Interviewer: The target is the protein component of bacterial ribonuclease P.

Target sequence: MAEYTLSKAERLNSKAMIERLFAGGNKSFPAFPLRVVYMWLDASEGEAPVSILISVPKKRFKRAVKRNLVKRRVREAYRKNKQLLTDALVAKNKRLVLAFIWLDNEIHPSAEIEGKVKRLLFHIMEKIE

Starting minibinder: DEDEEEDASTEKFFNFLAKAFRKFIKRKGASSGSGSFTTEEFEKFLQKQRKKYQRKNPEEGDEDVEEEFIDAFLDIFEAYLDN

Modelled complex:
Amino acid sequence: MAEYTLSKAERLNSKAMIERLFAGGNKSFPAFPLRVVYMWLDASEGEAPVSILISVPKKRFKRAVKRNLVKRRVREAYRKNKQLLTDALVAKNKRLVLAFIWLDNEIHPSAEIEGKVKRLLFHIMEKIE
Amino acid sequence: DEDEEEDASTEKFFNFLAKAFRKFIKRKGASSGSGSFTTEEFEKFLQKQRKKYQRKNPEEGDEDVEEEFIDAFLDIFEAYLDN
């Protein structure tokens, strides 16, 4: 149930999210081996408070298996740690478009990735007005 | 914190590319009615925009960060085309 709903939102959100990212007004913050690019949106009825995209460029890993492994680890780290951010966004009636960008040529352990994702999400939470 | 100053400069470059991308997509869709274009076409477009940005902002920018964003845009663009 939850997996199916998130997967469906990701497909829809990847195209719509890309178009929103190109609207301008994006913010950026690094926590190597990741960077986030994010944009505030007005809350919309029926829309998830956060839409995420995870980019692992082909120049970093030529093999799709490696790129997909990194994406899964980043997505899992996000899922495990998103609650405070999503609650804060709902409380303030805001939405967020969030893109994680992978910056390294090596795969990192899940625990390290989770630490960096937590730092990135905390940074974003501090910027909620 | 140098991270906040560096982020402002990187945000400027990202948003420059984003604005240029929107024009690229709109123009291709309007001219052909199909919106069909390739990743290679988009890469060439992004590199031209990077050079334009560098000429307009010669003392700004970080070449490594610029490549990070171009690589990210290419990856994101491929996902856009697949949807």

All structures and outcomes here are computed, not measured.

Consider Glu68Trp, Asp75Lys and Tyr80Phe in the binder. Do they raise, lower or preserve binding?

Designer: They sharply lower predicted binding, leaving no reliable pose. Glu68 gives up a salt bridge to target Arg35, while Asp75 and Tyr80 give up hydrogen bonds to target Ser55 and Glu19. Removing acids beside a basic surface probably hurts.

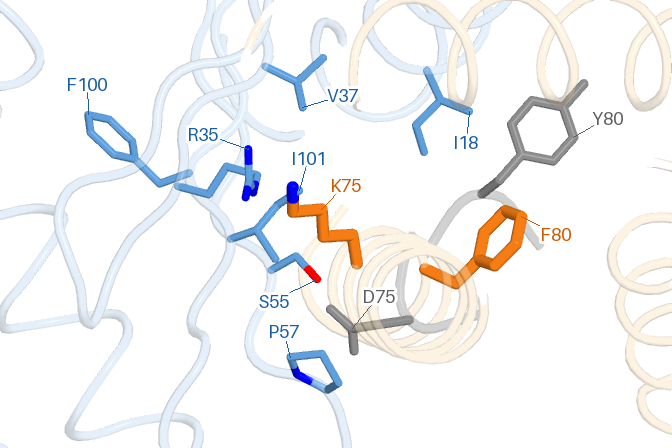
Tyr80Phe and Asp75Lys overlaid on the earlier pose near target Ile18, Ser55 and Pro57, with old side chains gray, new ones orange and target residues blue. Here and below, any dashes link polar atoms that lie close in one sampled model; the text goes by what most predictions agree on, which may be fewer bonds.

Interviewer: Give a verdict on Phe69Val with Tyr80Arg: tighter, looser or the same?

Designer: Much looser, by prediction. In the starting design, Phe69 rests against target Arg35 and Ile101, and Tyr80 against target Lys15, Ile18 and Glu19. The variant cannot be placed confidently; valine may be too short, and arginine may repel that lysine.

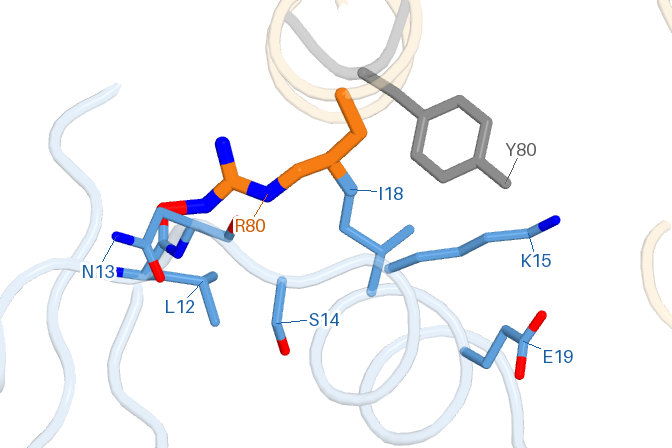
Tyr80Arg near target Lys15, Ile18 and Glu19.

Interviewer: How does a variant with Thr10Ala, Glu11Arg and Phe21His rank against the current lead?

Designer: Far below it in predicted binding, with no dependable pose. Originally, Thr10 grazes target Arg35, Glu11 hydrogen-bonds to target Ser28's backbone, and Phe21 meets target Phe22. Charge reversal or the more polar ring could be responsible.

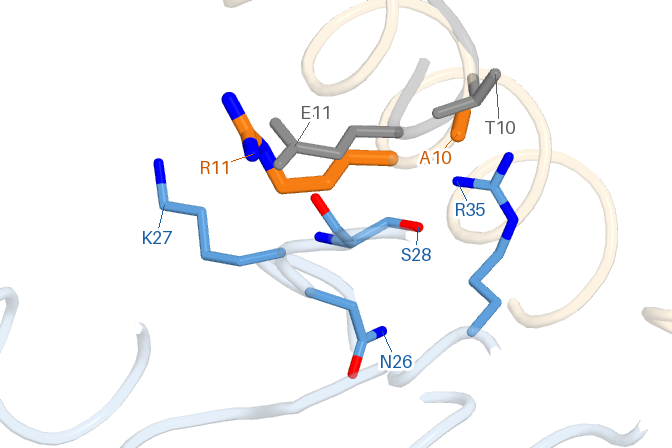
Glu11Arg and Thr10Ala overlaid on the earlier pose near target Lys27, Ser28 and Arg35.

Interviewer: Do Thr10Glu and Gln54Asn make this a weaker binder?

Designer: No, a stronger one in the prediction, and it becomes the current lead. Glu10 turns threonine's glancing contact with target Arg35 into a salt bridge. The pose shifts, and binder Glu11 also pairs with that arginine. Position 54 has no steady contact before or after, so Glu10 is the likelier contributor, though it is not isolated.

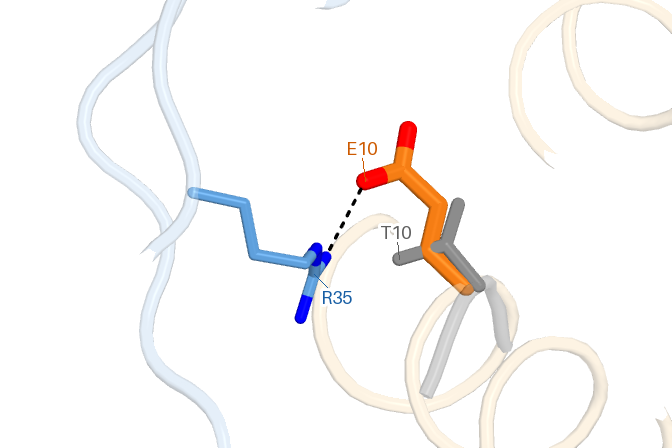
Thr10Glu beside target Arg35, with the old binder overlaid on the new pose.

Interviewer: What do Leu74Phe and Glu78Met do to binding?

Designer: They greatly lower predicted binding, and the placement becomes uncertain. Leu74 only brushes target Lys59, but Glu78 forms a salt bridge with target Lys58. Methionine cannot replace that charge, which may explain the drop.

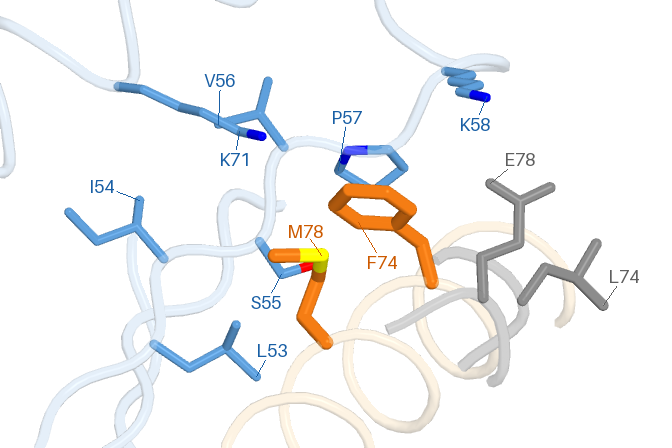
Leu74Phe and Glu78Met overlaid on the earlier pose near target Pro57 and Lys58.

Interviewer: Your verdict on Glu11Gln, Arg22Ser and Asn83Gln?

Designer: Tighter, as modelled, so all three carry forward. Gln11 loses the salt bridge to target Arg35 but keeps hydrogen bonds to target Ser28. Ser22 still touches target Ala23, without arginine's hydrogen bond. Gln83 adds target Ser14 and Ile18 to its contacts, perhaps through longer reach, and binder Phe14 and Phe73 gain contact with target Phe22. The credit cannot be divided.

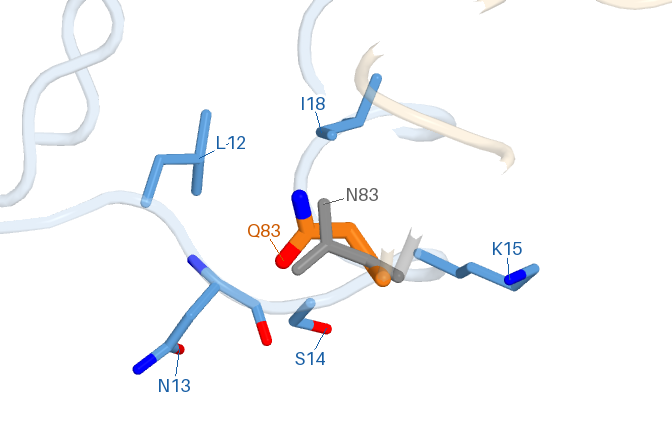
Asn83Gln near target Asn13, Ser14, Lys15 and Ile18.

Interviewer: Where do Glu10Asp, Asp75Tyr and Gln83Asn together rank?

Designer: Far below the current lead in predicted binding, without a trustworthy pose. Shortening may weaken Glu10's bridge to target Arg35 and Gln83's contact with target Ile18. Earlier leads tolerate Asn83, however, so I suspect more the bulky ring replacing Asp75, which hydrogen-bonds to target Ser55.

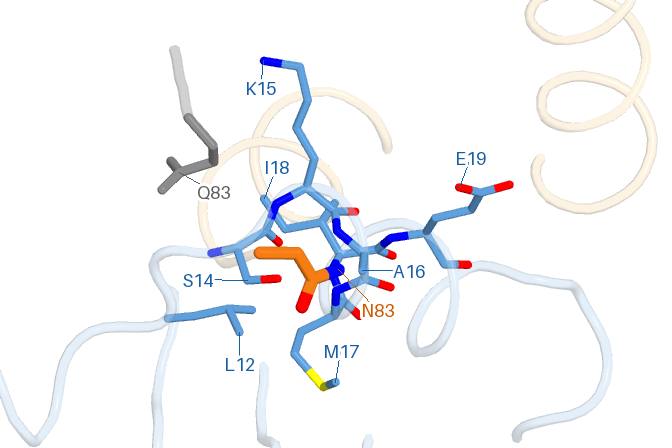
Gln83Asn overlaid on the earlier pose near target Ser14, Lys15 and Ile18.

Interviewer: Do Ala18Ser and Glu68Leu weaken binding?

Designer: Yes, predicted binding is much weaker, and no clear pose emerges. Ala18 lightly touches target Phe22 through Gly24, while Glu68 lies against target Arg60 and Leu103. Leucine might suit the hydrophobic neighbor, but it removes a charge that probably complements the arginine.

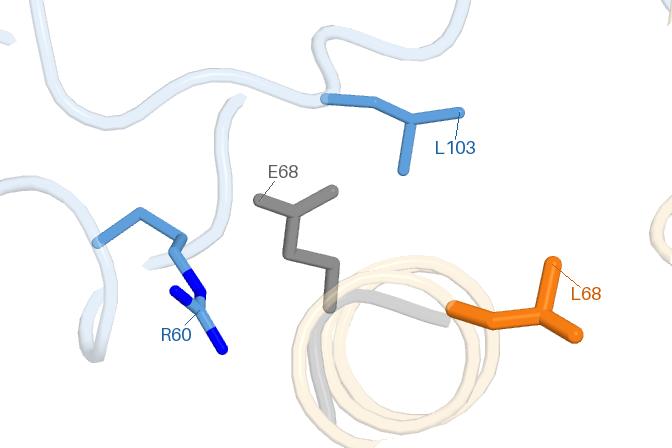
Glu68Leu overlaid on the earlier pose near target Arg60 and Leu103.

Interviewer: Consider Glu10Trp with Asp75Tyr. Does binding rise, fall or hold?

Designer: It is predicted to fall steeply, with the pose unresolved. Large aromatics replace the acids that engage target Arg35 and Ser55. Both rounds containing Tyr75 fare badly, though both also change position 10.

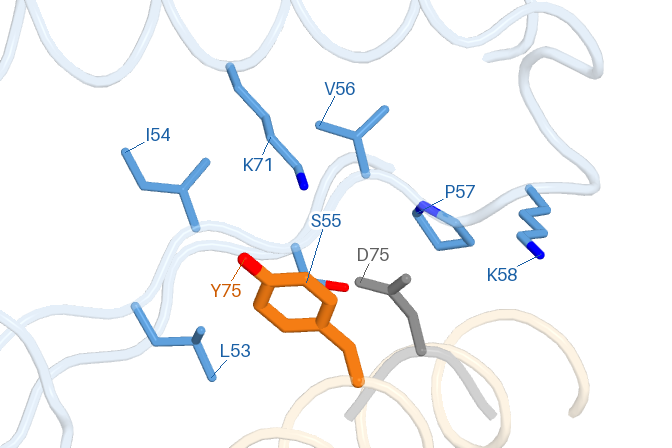
Asp75Tyr near target Ser55, Pro57 and Lys58.

Interviewer: Glu6Arg, Gln11Arg and Gly29Lys: tighter, looser or the same?

Designer: Far looser, the prediction says. Arg11 only skims target Ser28, losing glutamine's hydrogen bonds, and position 6 still makes no steady contact. Lys29 gains a salt bridge to target Glu19, but the lost bonds and extra positive charge facing a basic protein plausibly outweigh it.

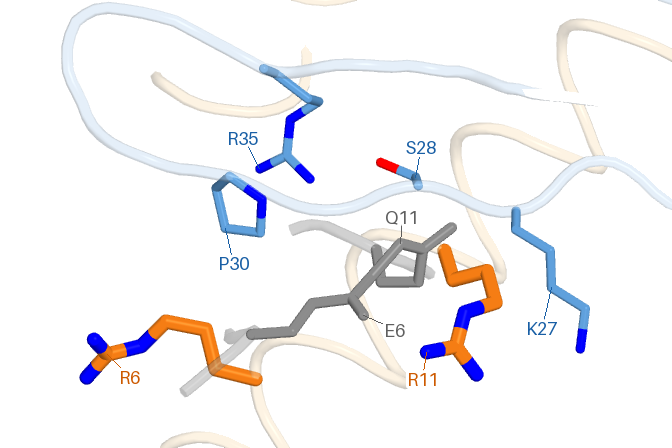
Gln11Arg and Glu6Arg with target Lys27, Ser28 and Arg35.

Interviewer: How should Phe14Trp with Ser22Met be ranked?

Designer: Far below the current lead in computed binding. Trp14 keeps contact with target Phe22, Val37 and Ile101 but loses Ser28. Met22 trades target Ala23 for Glu19 and Phe22. Farther away, binder Tyr80 loses its backbone hydrogen bond to target Lys15, suggesting that the added bulk disturbs the fit.

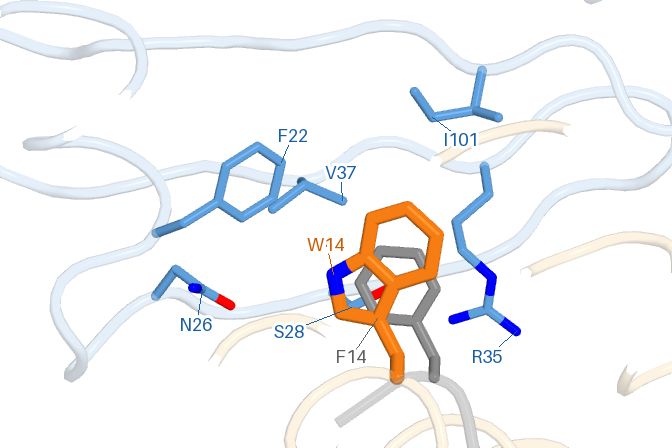
Phe14Trp among target Phe22, Ser28, Val37 and Ile101.

Interviewer: Is the binder weaker with Gln11Glu and Ile76Leu?

Designer: Yes, far weaker as modelled. The pose shifts: Leu76 meets target Ile18 and Leu53 instead of Phe22, and binder Phe14 leaves target Phe22 and Ile101. Glu11 still bonds to target Ser28's backbone and appears in earlier leads, so leucine's different branching is my tentative suspect.

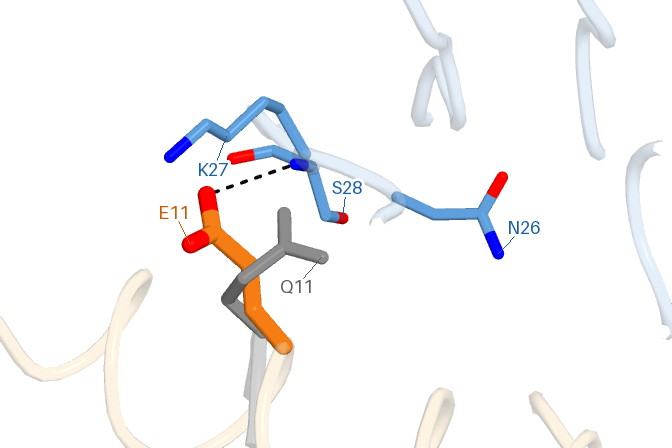
Gln11Glu near target Lys27 and Ser28, with the old binder overlaid on the new pose.

Interviewer: Take Ala72Ile and Ala79Val. Do they raise, lower or preserve binding?

Designer: They lower expected binding greatly. Both alanines make only faint contact, whereas Ile72 presses on target Ile101 and Val79 on target Leu53. Meanwhile, binder Phe14 loses target Ile101, and binder Glu43 loses its bridge to target Lys59. The larger side chains may prop the surfaces apart.

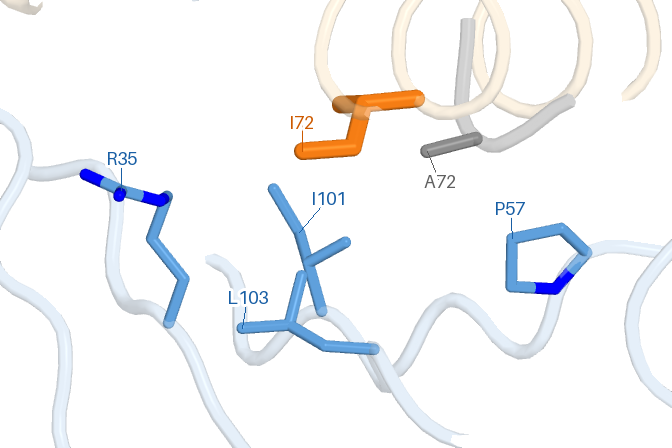
Ala72Ile near target Pro57, Ile101 and Leu103.

Interviewer: What is the verdict on Phe21Arg with Ala72Trp?

Designer: Much looser in prediction, with no convincing placement. Phe21 sits against target Ile18 and Phe22, a hydrophobic patch unlikely to welcome a charge. Tryptophan may also overfill the space beside target Pro57 and Ile101.

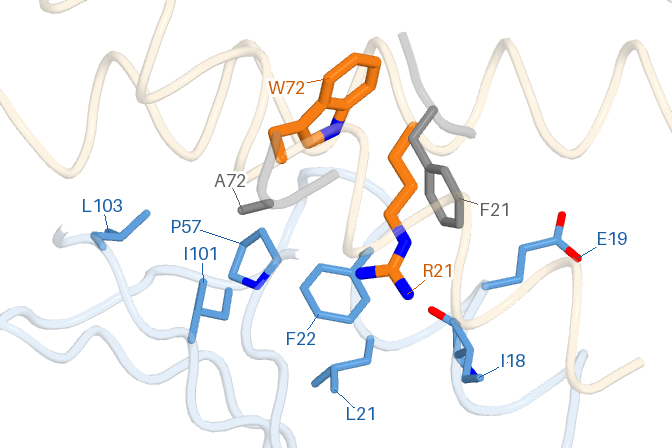
Phe21Arg and Ala72Trp overlaid on the earlier pose near target Ile18, Phe22, Pro57 and Ile101.

Interviewer: Where would you rank Glu4Gly, Glu43Asn and Phe73Lys together?

Designer: Far below the current lead for predicted binding, and the pose is uncertain. Glu4 has no steady partner in the lead, but Glu43 pairs with target Lys59 and Phe73 contacts target Phe22. Losing either the charge pair or the aromatic packing could matter.

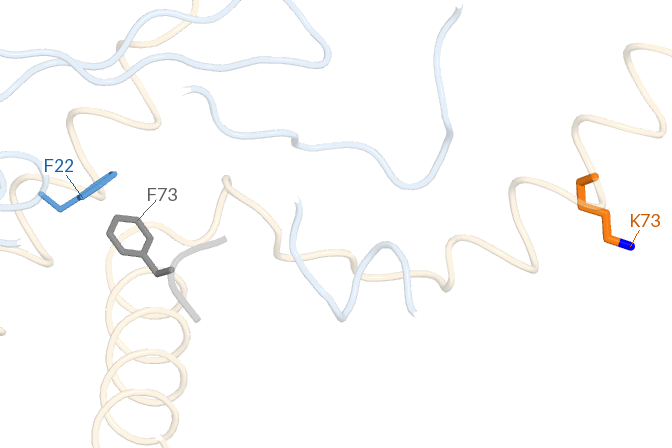
Phe73Lys overlaid on the earlier pose beside target Phe22.

Interviewer: Do Glu68Ala and Tyr80Trp make a weaker binder?

Designer: Yes, a much weaker one by prediction, lacking a reliable pose. Alanine probably cannot reach target Arg60 and Leu103 as Glu68 does, and tryptophan may not fit tyrosine's place against target Lys15 and Ile18.

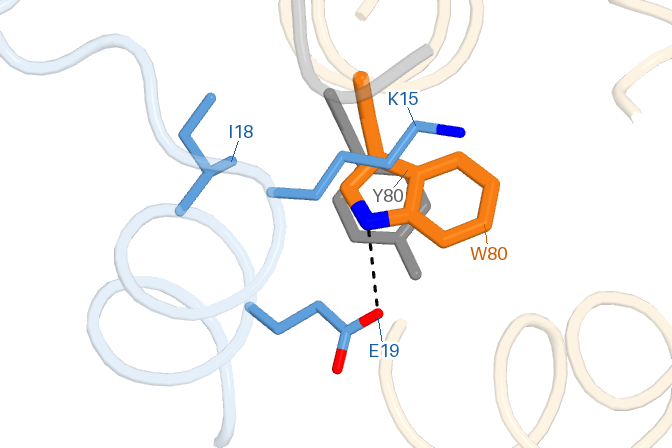
Tyr80Trp near target Lys15, Ile18 and Glu19.

Interviewer: Consider Glu67Asp with Phe73Tyr. What happens to binding?

Designer: Predicted binding rises, and both substitutions are kept. Tyr73 retains the packing against target Phe22 and adds a hydrogen bond to its backbone, while binder Gln11 gains one to target Asn26's backbone. Asp67 loses the backbone hydrogen bond Glu67 makes with target Arg60. The new hydroxyl is a plausible cause, though it is not tested alone.

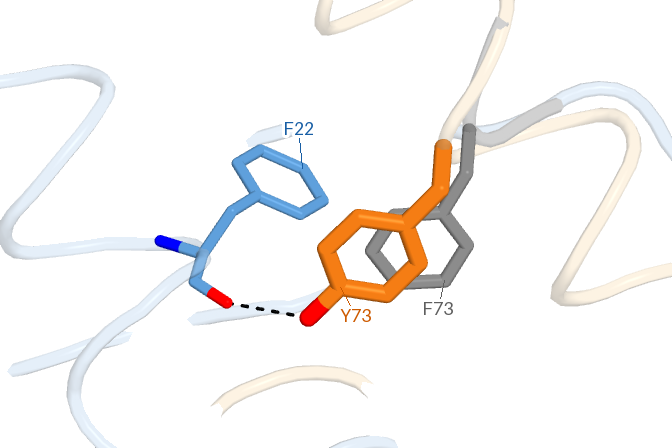
Phe73Tyr beside target Phe22.

Interviewer: Which design is best overall?

Designer: That one, with predicted binding far above the start. It carries Thr10Glu, Glu11Gln, Arg22Ser, Gln54Asn, Glu67Asp, Phe73Tyr and Asn83Gln.

Final sequence: DEDEEEDASEQKFFNFLAKAFSKFIKRKGASSGSGSFTTEEFEKFLQKQRKKYNRKNPEEGDEDVEDEFIDAYLDIFEAYLDQ

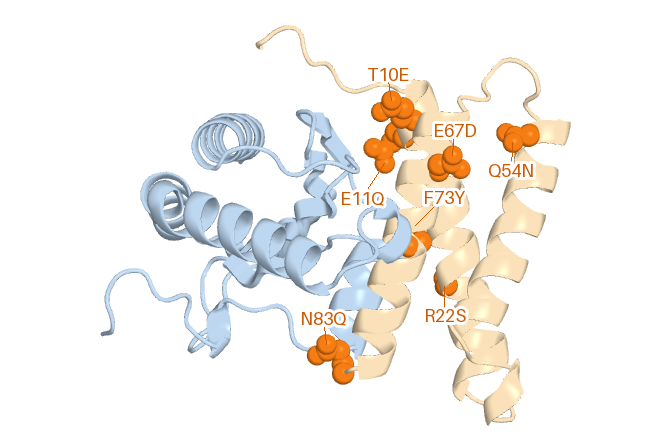
The final complex, with the target pale blue, the binder pale orange and side chains that differ from the start as orange spheres.

Interviewer: What does this target want from a binder?

Designer: The predictions favor acids around a hydrophobic center. Binder Glu4, Glu10, Glu43, Asp71 and Glu78 pair with target Arg119, Arg35, Lys59, Arg60 and Lys58, respectively. At the center, binder Phe21, Tyr73 and Ile76 gather around target Phe22, with binder Phe14 against target Val37 and binder Phe69 against target Arg35.

They also favor hydrogen-bonding side chains at binder Gln11 and Asp75, facing target Ser28 and Ser55, and glutamate at position 68. At the binder's end, Tyr80 and Gln83 cover target Lys15 and Ile18.

They disfavor arginine at binder position 11, positive charges replacing the aromatics, removal of the third helix's interface acids, and extra bulk at 14, 72 or 75. Because every round combines substitutions, these preferences for individual positions remain inferences.